Changes to a helical minibinder against a HEPN domain-containing protein

A phenylalanine in a loop is the most distinctive residue of this site on the target, a HEPN domain-containing protein from Archaea.

Target sequence: MFRADDWLKQAKKDLKHAKESMKIEHFEWAVLAAQQSAEKAIKALYYELGGDPWGHSLLKFLKELPSKFEVEQELIKAAKNLDKHYITSRYPNGFASGAPEDYYIKQDAEEAIENGKKILEFCENQISTLREETEQNIEE
Starting binder sequence: DPDEEAFQELLALVKEKMESAPDVDDFEPIVEEIVEQMAKIGLSRKYADRLMDIMFDLLDEILEEDQ

Predicted starting complex, target first:
């Protein structure tokens, strides 16, 4: 309970930081912050389920959720995109020619923020649904 | 195209390593090795992005088969 709320609060803060970084054209930072937002949001959902999430792979986390969560392909695509950015951001010179800031452009940041938002909203909604189901079962 | 040939060689290596990997925990070391080779070659962003997308698509398939 406390862990899930704390992680979700941090996820929202990271998404806000991603949007602010994009406004000042720090696209690498925006991409990383969006990935961090999604990671923390998924970890919040796992803590709500009583799990102890390990690692950084958003794709693995989403695929390992129980089937009742109905994780759609749009969300899987978002996770793949952000997982890619998590890895590429760890190589400051990039693996292609050019500096890291030349590697990330505004379109990359826009896509990352949108994908981070999708994952954050999914996790928020699922936590709310889980809590409502618990309240209904208690009232019976 | 020299970049296309390098890409195809790395793609074959990715498939070999990921098909021989026993589980998901082997994925990150494989990606790190491939990224290092892409950097050594100086592979263009176009081919680097494409190879990264393929690696995560393969991980997706591995995770689906485990269900």
């Amino acid at each position: 309970m406390f862990r899930a709320d704390d992680w979700l609060k941090q996820a929202k803060k990271d998404l806000k930081h991603a949007k602010e970084s994009m406004k000042i054209e720090h696209f690498e930072w925006a991409v990383l912050a969006a990935q961090q937002s999604a990671e923390k949001a998924i970890k919040a959902l796992y803590y709500e389920l009583g799990g102890d999430p390990w690692g950084h792979s958003l794709l693995k986390f989403l695929k390992e959720l129980p089937s009742k969560f109905e994780v759609e392909q749009e969300l899987i695509k978002a996770a793949k995109n952000l997982d890619k950015h998590y890895i590429t951001s760890r190589y400051p010179n990039g693996f292609a020619s050019g500096a890291p800031e030349d590697y990330y452009i505004k379109q990359d940041a826009e896509e990352a923020i949108e994908n981070g938002k999708k994952i954050l909203e999914f996790c928020e909604n699922q936590i709310s649904t889980l809590r409502e189901e618990t309240e209904q079962n208690i009232e019976e | 195209d020299p970049d296309e040939e390098a890409f195809q060689e790395l793609l074959a290596l990715v498939k070999e390593k990921m098909e021989s990997a026993p589980d998901v925990d082997d994925f990150e070391p494989i990606v790190e090795e491939i990224v290092e080779q892409m950097a050594k070659i100086g592979l263009s962003r176009k081919y680097a992005d494409r190879l990264m997308d393929i690696m995560f698509d393969l991980l997706d398939e591995i995770l689906e088969e485990d269900q």

That phenylalanine, the target's F95, lies near Y91 and Y103, with D108 supplying negative charge close by. The rest of the site is mostly helix: lysines K60, K63, K80 and K84 give it positive charge, while L59 and I87 offer greasy surface. The binder is a 67-residue minibinder that meets the site with its helices 2 and 3. In the starting model, its V35, M38 and A48 touch F95, its R45 pairs with D108, and its acids face the lysines. Each trial below changes the running best, and a change is kept only if the trial is predicted to improve on it. All structures and binding outcomes here are computed estimates; none has been measured.

1. Problem: The binder's E28, on helix 2, and D53, on helix 3, are changed together: E28D/D53S. Does the shorter acid, combined with a neutral serine, alter binding? Solution: Binding is predicted to stay about the same, so the running best is unchanged. E28 forms a salt bridge with the target's R90, whereas D28 only grazes K60. D53 forms a salt bridge with K84, and S53 keeps just a slight contact there. The binder's D49 also loses its hydrogen bond to Y103. These losses do not explain so small an effect.

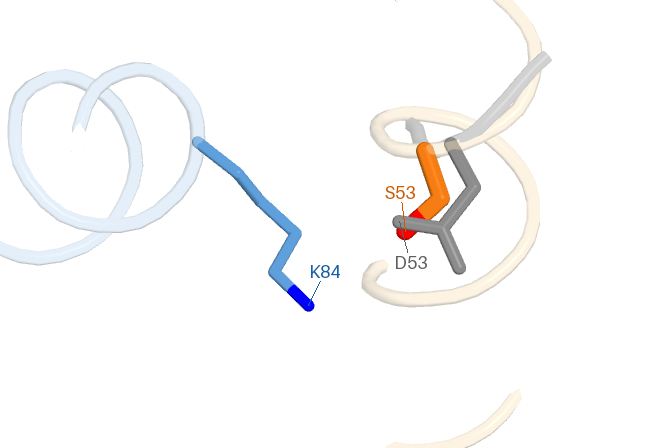
Close-up of D53S near the target's K84, with the old side chain gray, the new one orange and the target's residues blue. Dashes in these pictures mark polar contacts in a single prediction; the discussion ignores those that don't recur across predictions.

2. Problem: Three changes fall near the end of the binder's helix 3: D60E/L63R/E64D. What happens when an acid is lengthened, a leucine becomes a positive arginine and another acid is shortened? Solution: The trio is predicted to impair binding and is not kept. Beforehand, D60 packs against the target's L59 and K80 and pairs with K63 and K80; L63 packs on L59, K60 and K63; E64 pairs with K63. The new model is too uncertain to assign replacement contacts. Arginine beside lysines probably brings unfavorable like charge, but the trial cannot separate the three changes.

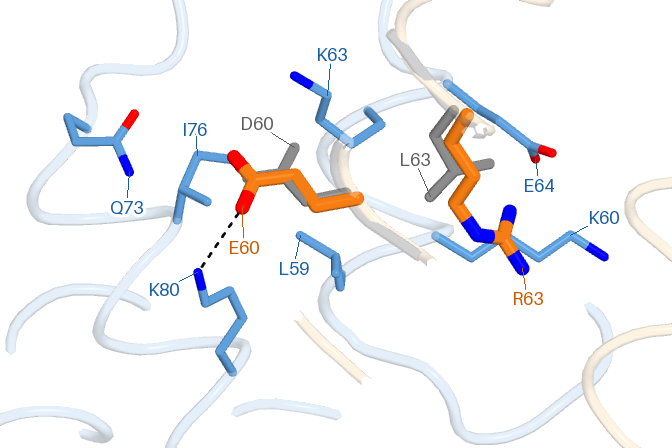
Close-up of D60E and L63R with the target's L59, K60, K63, Q73 and K80.

3. Problem: F56, on the binder's helix 3, becomes tyrosine: F56Y. Does an added hydroxyl matter here? Solution: No clear change in binding is predicted, and F56 stays in the running best. The phenylalanine packs on the target's K80, D83, K84 and I87; the tyrosine keeps all of these but I87, which the binder's V35 now touches instead. The similar result probably reflects the large aromatic ring that both side chains share.

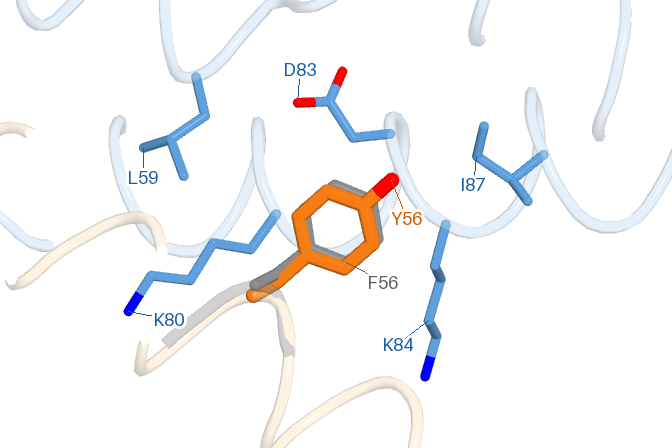
Close-up of F56Y with the target's L59, K80, D83, K84 and I87.

4. Problem: Two nonpolar binder residues become polar, one on helix 2 and one on helix 3: V24Q/L63S. Can this edge of the interface accept the swap? Solution: The pair is predicted to bind more weakly, and neither change is kept. V24 packs on the target's K60, and L63 on L59, K60 and K63. With the changes, no dependable placement emerges for either side chain. Lost nonpolar surface is a likely contributor, though the share of each change is unknown.

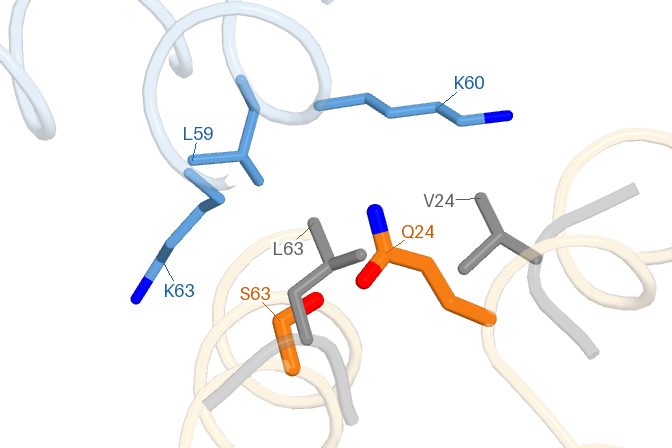
Close-up of V24Q and L63S with the target's L59, K60 and K63.

5. Problem: On the binder's helix 3, R45A/L63Y/E64I removes a positive charge, enlarges a nonpolar residue and replaces an acid with isoleucine. How does the set fare? Solution: It is predicted to bind far more weakly, so the running best stands. R45 packs on the target's Y103, hydrogen-bonds to that residue's backbone and forms a salt bridge with D108. L63 packs on L59, K60 and K63, while E64 pairs with K63. None of the new contacts can be read with confidence. Alanine and isoleucine cannot replace the lost charge pairs, which may explain part of the fall; the changes are not separated.

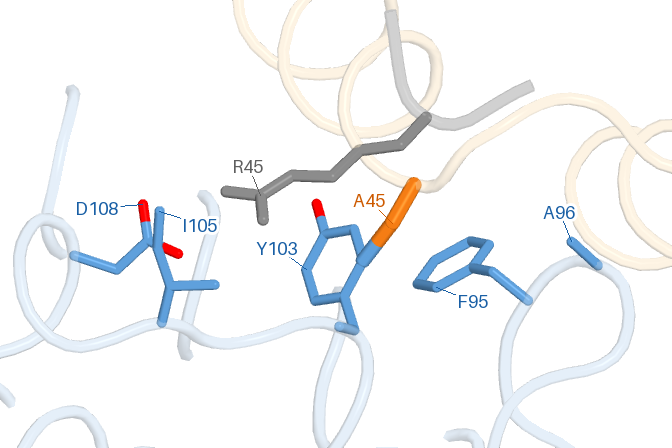
Close-up of R45A with the target's F95, A96, Y103, I105 and D108.

6. Problem: Neighboring positions on the binder's helix 3 both become glutamate: A48E/D49E. Is there room for the longer acids? Solution: Together they are predicted to impair binding, and both are dropped. A48 packs on the target's F95, and D49 hydrogen-bonds to Y103; the altered model gives no reliable contacts for either glutamate. A larger, charged side chain probably suits the space beside F95 less well than alanine, but D49E could also contribute.

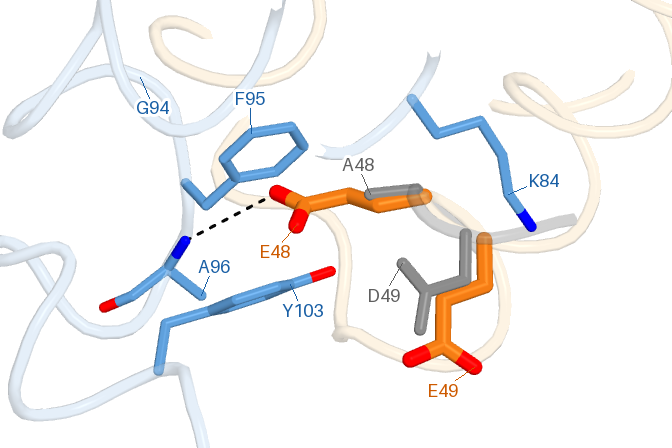
Close-up of A48E and D49E with the target's K84, G94, F95, A96 and Y103.

7. Problem: One nonpolar residue is lengthened on the binder's helix 2 and an aromatic one is trimmed on helix 3: V35M/F56L. Does this rearranged greasy surface help? Solution: The pair is predicted to improve binding, and both changes are carried forward. V35 packs on the target's Y91 and F95; M35 keeps Y91 and reaches I87 and T88. L56 retains F56's contacts with K80, D83 and K84 but gives up I87. Elsewhere, the binder's A39 gains P92, M38 loses F95, and R45 trades its D108 salt bridge and its hydrogen bond to the Y103 backbone for one to the T88 backbone. Methionine's greater length may help cover the site, though the gain belongs to the pair.

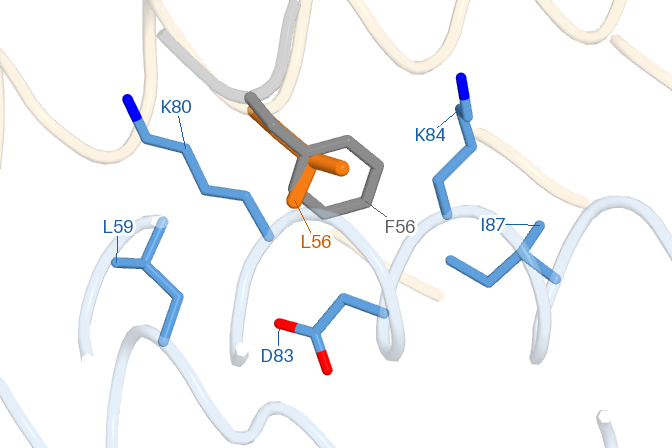
Close-up of F56L with the target's L59, K80, D83, K84 and I87.

8. Problem: Two nonpolar residues on the binder's helix 3 are exchanged for others: M52L/L56M. Does it matter which holds which position? Solution: Binding is predicted to be roughly level with the running best, which therefore stays as it is. M52 packs on the target's K84, I87 and T88, while L52 keeps only K84; L56 touches K80, D83 and K84, while M56 loses K84. The pose shifts, R45 regains D108 and the Y103 backbone, and D49 pairs with K84, but D25 loses K60 and A39 loses P92. The near-tie may reflect the similar size and nonpolar character of leucine and methionine.

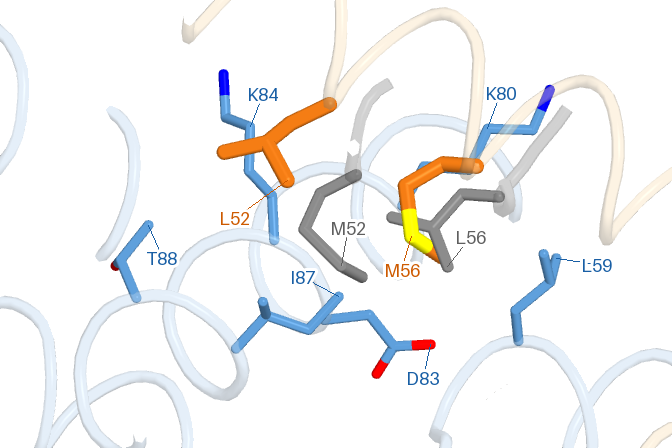
Close-up of M52L and L56M with the target's L59, K80, D83, K84, I87 and T88.

9. Problem: D60, on the binder's helix 3, is lengthened by itself: D60E. Does a longer acid serve better among lysines? Solution: This change is predicted to bind more weakly, so D60 remains. Both acids form salt bridges with the target's K63 and K80. E60 adds packing on K63 and a hydrogen bond to Q73, but loses D60's packing on L59 and K80. Farther away, R45 loses its hydrogen bond to the T88 backbone and M52 its contact with T88. With the charge retained and contacts both gained and lost, the model offers no clear reason for the decline.

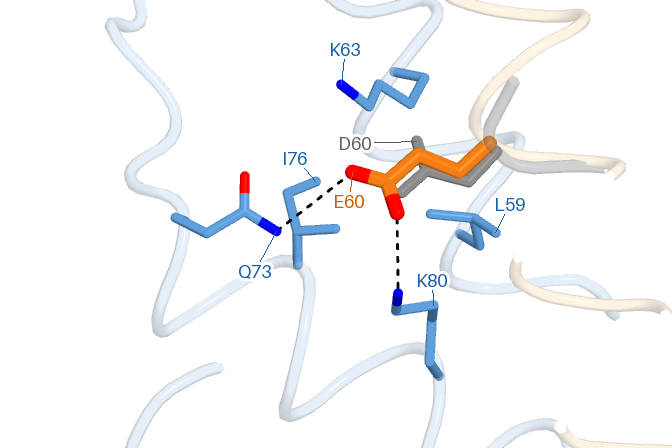
Close-up of D60E with the target's L59, K63, Q73, I76 and K80.

10. Problem: Three changes on the binder's helix 3 are made at once: R45K/M52L/D60E. What does the running best gain or lose from the combination? Solution: The combination is predicted to bind more tightly, and all three changes are carried forward. K45 keeps R45's packing on the target's Y103 and gains a salt bridge with D108, but gives up Y91 and the T88 backbone. L52 retains only K84 from M52's contacts. E60 keeps the salt bridges to K63 and K80. Opposite charge between K45 and D108 is a plausible benefit. Since D60E alone was predicted to impair binding, its effect seems to depend on its companions, and no single change can claim the gain.

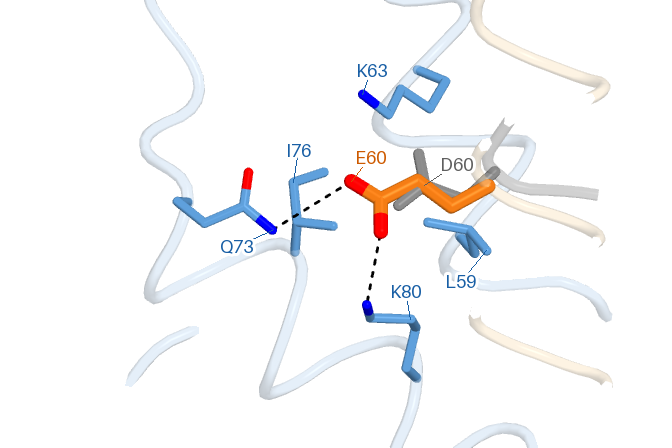
Close-up of D60E, made alongside R45K and M52L, with the target's L59, K63, Q73, I76 and K80.

11. Problem: L59, on the binder's helix 3, becomes a larger aromatic residue: L59F. Does the ring help? Solution: It is predicted to improve binding, and F59 joins the running best. Here a single change accounts for the result. Yet L59 packs on the target's own L59, while F59 only skims that residue and S57. The binder's K45 gains a hydrogen bond to the Y103 backbone and packing on I105, as A48 loses F95. The direct contacts of F59 therefore do not explain the improvement.

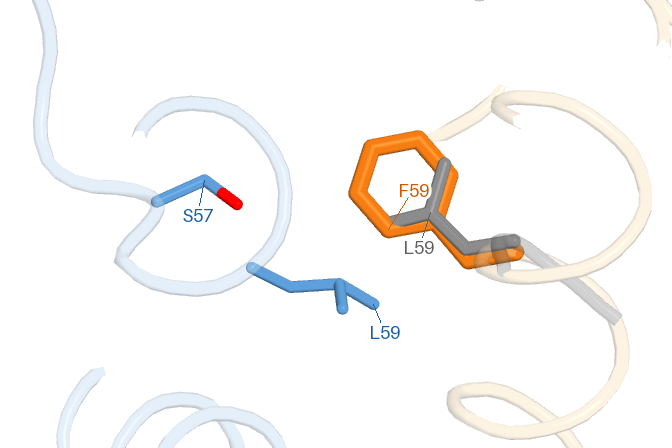
Close-up of L59F with the target's S57 and L59.

12. Problem: An acid becomes its neutral relative and a leucine becomes aromatic on the binder's helix 3: D53N/L56F. How does binding respond? Solution: The pair is predicted to impair binding severely, and neither change is kept. D53's salt bridge with the target's K84 becomes a hydrogen bond from N53. F56 keeps L56's contacts with K80, D83 and K84 and adds I87. Elsewhere, the binder's F27 loses I87 and K45 loses I105. Asparagine lacks the charge to pair with lysine, but losing that charge in trial 1 came with little predicted cost, so the size of this drop remains unexplained.

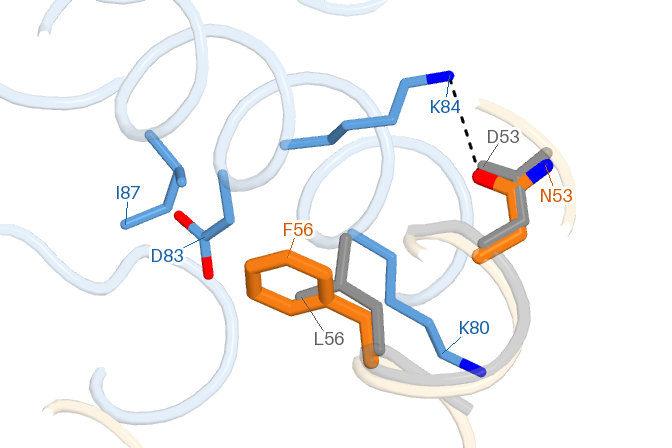
Close-up of D53N and L56F with the target's K80, D83, K84 and I87.

13. Problem: Two alanines are enlarged, one on the binder's helix 2 and one on helix 3: A39N/A48L. Can the surface near the target's loop take them? Solution: A large loss of binding is predicted, so both alanines stay. A39 shares a backbone-to-backbone hydrogen bond with F95; N39 instead uses its side chain to bond to the G94 backbone. A48 has slight contact with F95, A96 and Y103, while L48 packs on F95. The binder's M35 loses I87, K45 loses I105, and V24 moves from K60 to S57 and Y86. The added bulk may disturb the fit, but the two changes cannot be told apart.

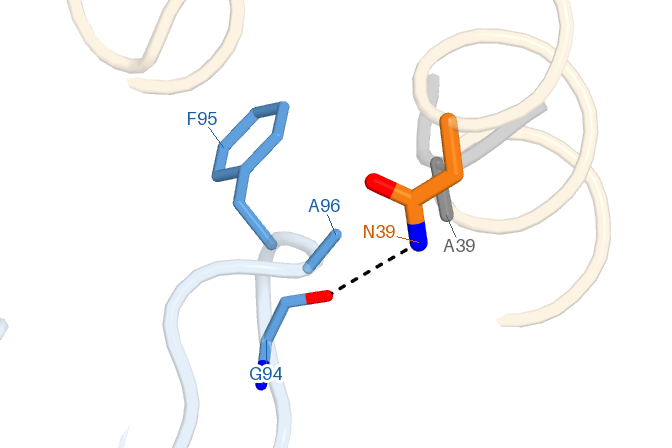
Close-up of A39N, with the old binder laid onto the new pose, beside the target's G94, F95 and A96.

14. Problem: An acid on the binder's helix 2 becomes basic, and one on helix 3 becomes nonpolar: E32R/D53L. Does losing both negative charges matter? Solution: Little net change in binding is predicted, and the running best is retained. E32 only brushes the target's Y91, whereas R32 packs on it. L53 gives up D53's salt bridge with K84 but still packs there. The binder's A48 gains F95 and L52 gains I87, while F27 loses I87. Leucine's nonpolar contact may partly offset the lost charge pair.

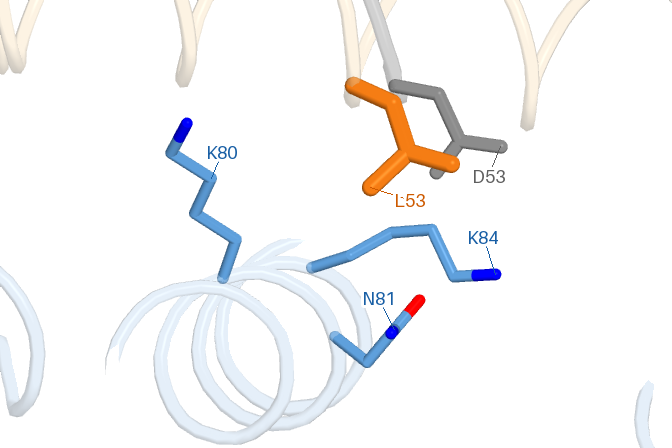
Close-up of D53L with the target's K80, N81 and K84.

15. Problem: F27, on the binder's helix 2, becomes histidine as L63, on helix 3, becomes methionine: F27H/L63M. Can these stand in for the originals? Solution: Together they are predicted to bind more weakly, and neither is adopted. F27 packs on the target's I87, while H27 holds no steady contact. M63 keeps L63's packing on L59 and K60 but loses K63, and the binder's V24 also loses K60. Histidine is more polar than phenylalanine, a plausible handicap beside isoleucine, though L63M may share the blame.

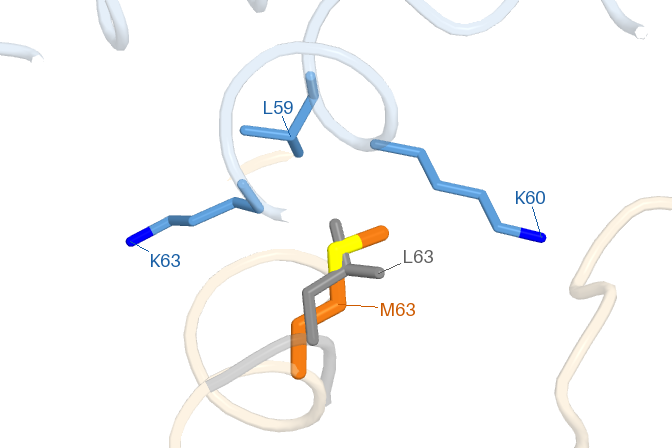
Close-up of L63M with the target's L59, K60 and K63.

16. Problem: The methionine on the binder's helix 2 becomes branched, and the leucine on helix 3 becomes aromatic: M35I/L63Y. Does the interface keep its hold? Solution: Much weaker binding is predicted, so M35 and L63 remain. I35 keeps the target's I87 and Y91 but loses F95; Y63 retains L63's packing on L59, K60 and K63. The binder's M38 and A48 pick up F95, but F27 loses I87, and K45 loses I105 and its hydrogen bond to the Y103 backbone. Isoleucine's shorter reach may contribute, although the pair leaves the cause unsettled.

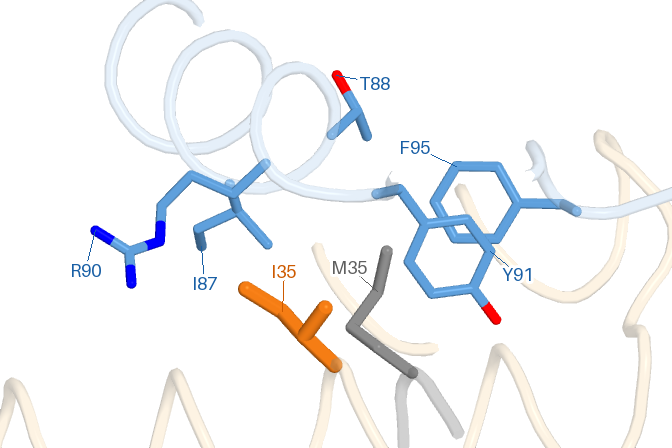
Close-up of M35I with the target's I87, T88, R90, Y91 and F95.

The overall best is the design from trial 11, carrying V35M, R45K, M52L, F56L, L59F and D60E. It is predicted to bind far more tightly than the starting design.

Final binder sequence: DPDEEAFQELLALVKEKMESAPDVDDFEPIVEEIMEQMAKIGLSKKYADRLLDIMLDLFEEILEEDQ

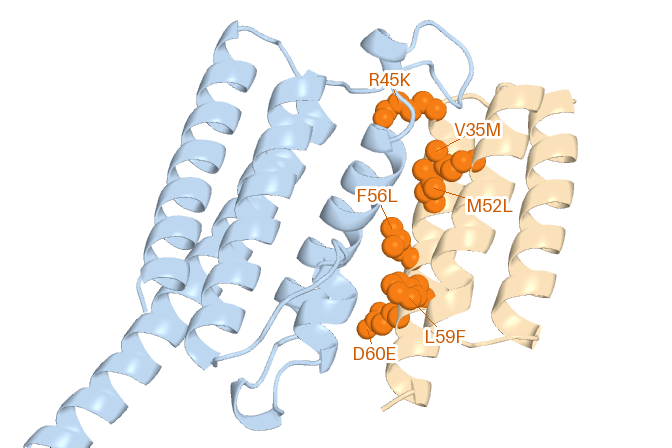
The whole final complex, with the target pale blue, the binder pale orange and the side chains that differ from the start shown as orange spheres.

What this target wants from a binder, as far as the predictions show, is nonpolar cover over I87 and the aromatic loop, with charge placed to match its surroundings. At position 35, they favor methionine, which reaches I87, Y91 and F95, though each test there included another change. Positions 52 and 56 suit nonpolar side chains; leucine at both belongs to the best design, but the results do not prove it is the only good choice.

Position 45 calls for positive charge near D108, with lysine in the best design and alanine part of a set that fell sharply. Position 60 should stay acidic to face K63 and K80, though whether aspartate or glutamate is better appears to depend on the surrounding residues. Position 53 is less strict: serine and leucine each appeared in near-ties, while asparagine appeared in a sharp loss, always with a second change. Phenylalanine at 59 has the clearest support, having been tested alone, even though its contacts do not show why it helps.

Leucine at 63 is worth keeping, since every set that replaced it was predicted to do worse, but none tested it alone. The same caution applies to keeping phenylalanine at 27 and small alanines at 39 and 48. The predictions advise against placing positive charge beside the lysines, polar groups on the greasy contacts or extra bulk near the F95 loop, with the proviso that these warnings come from combined changes.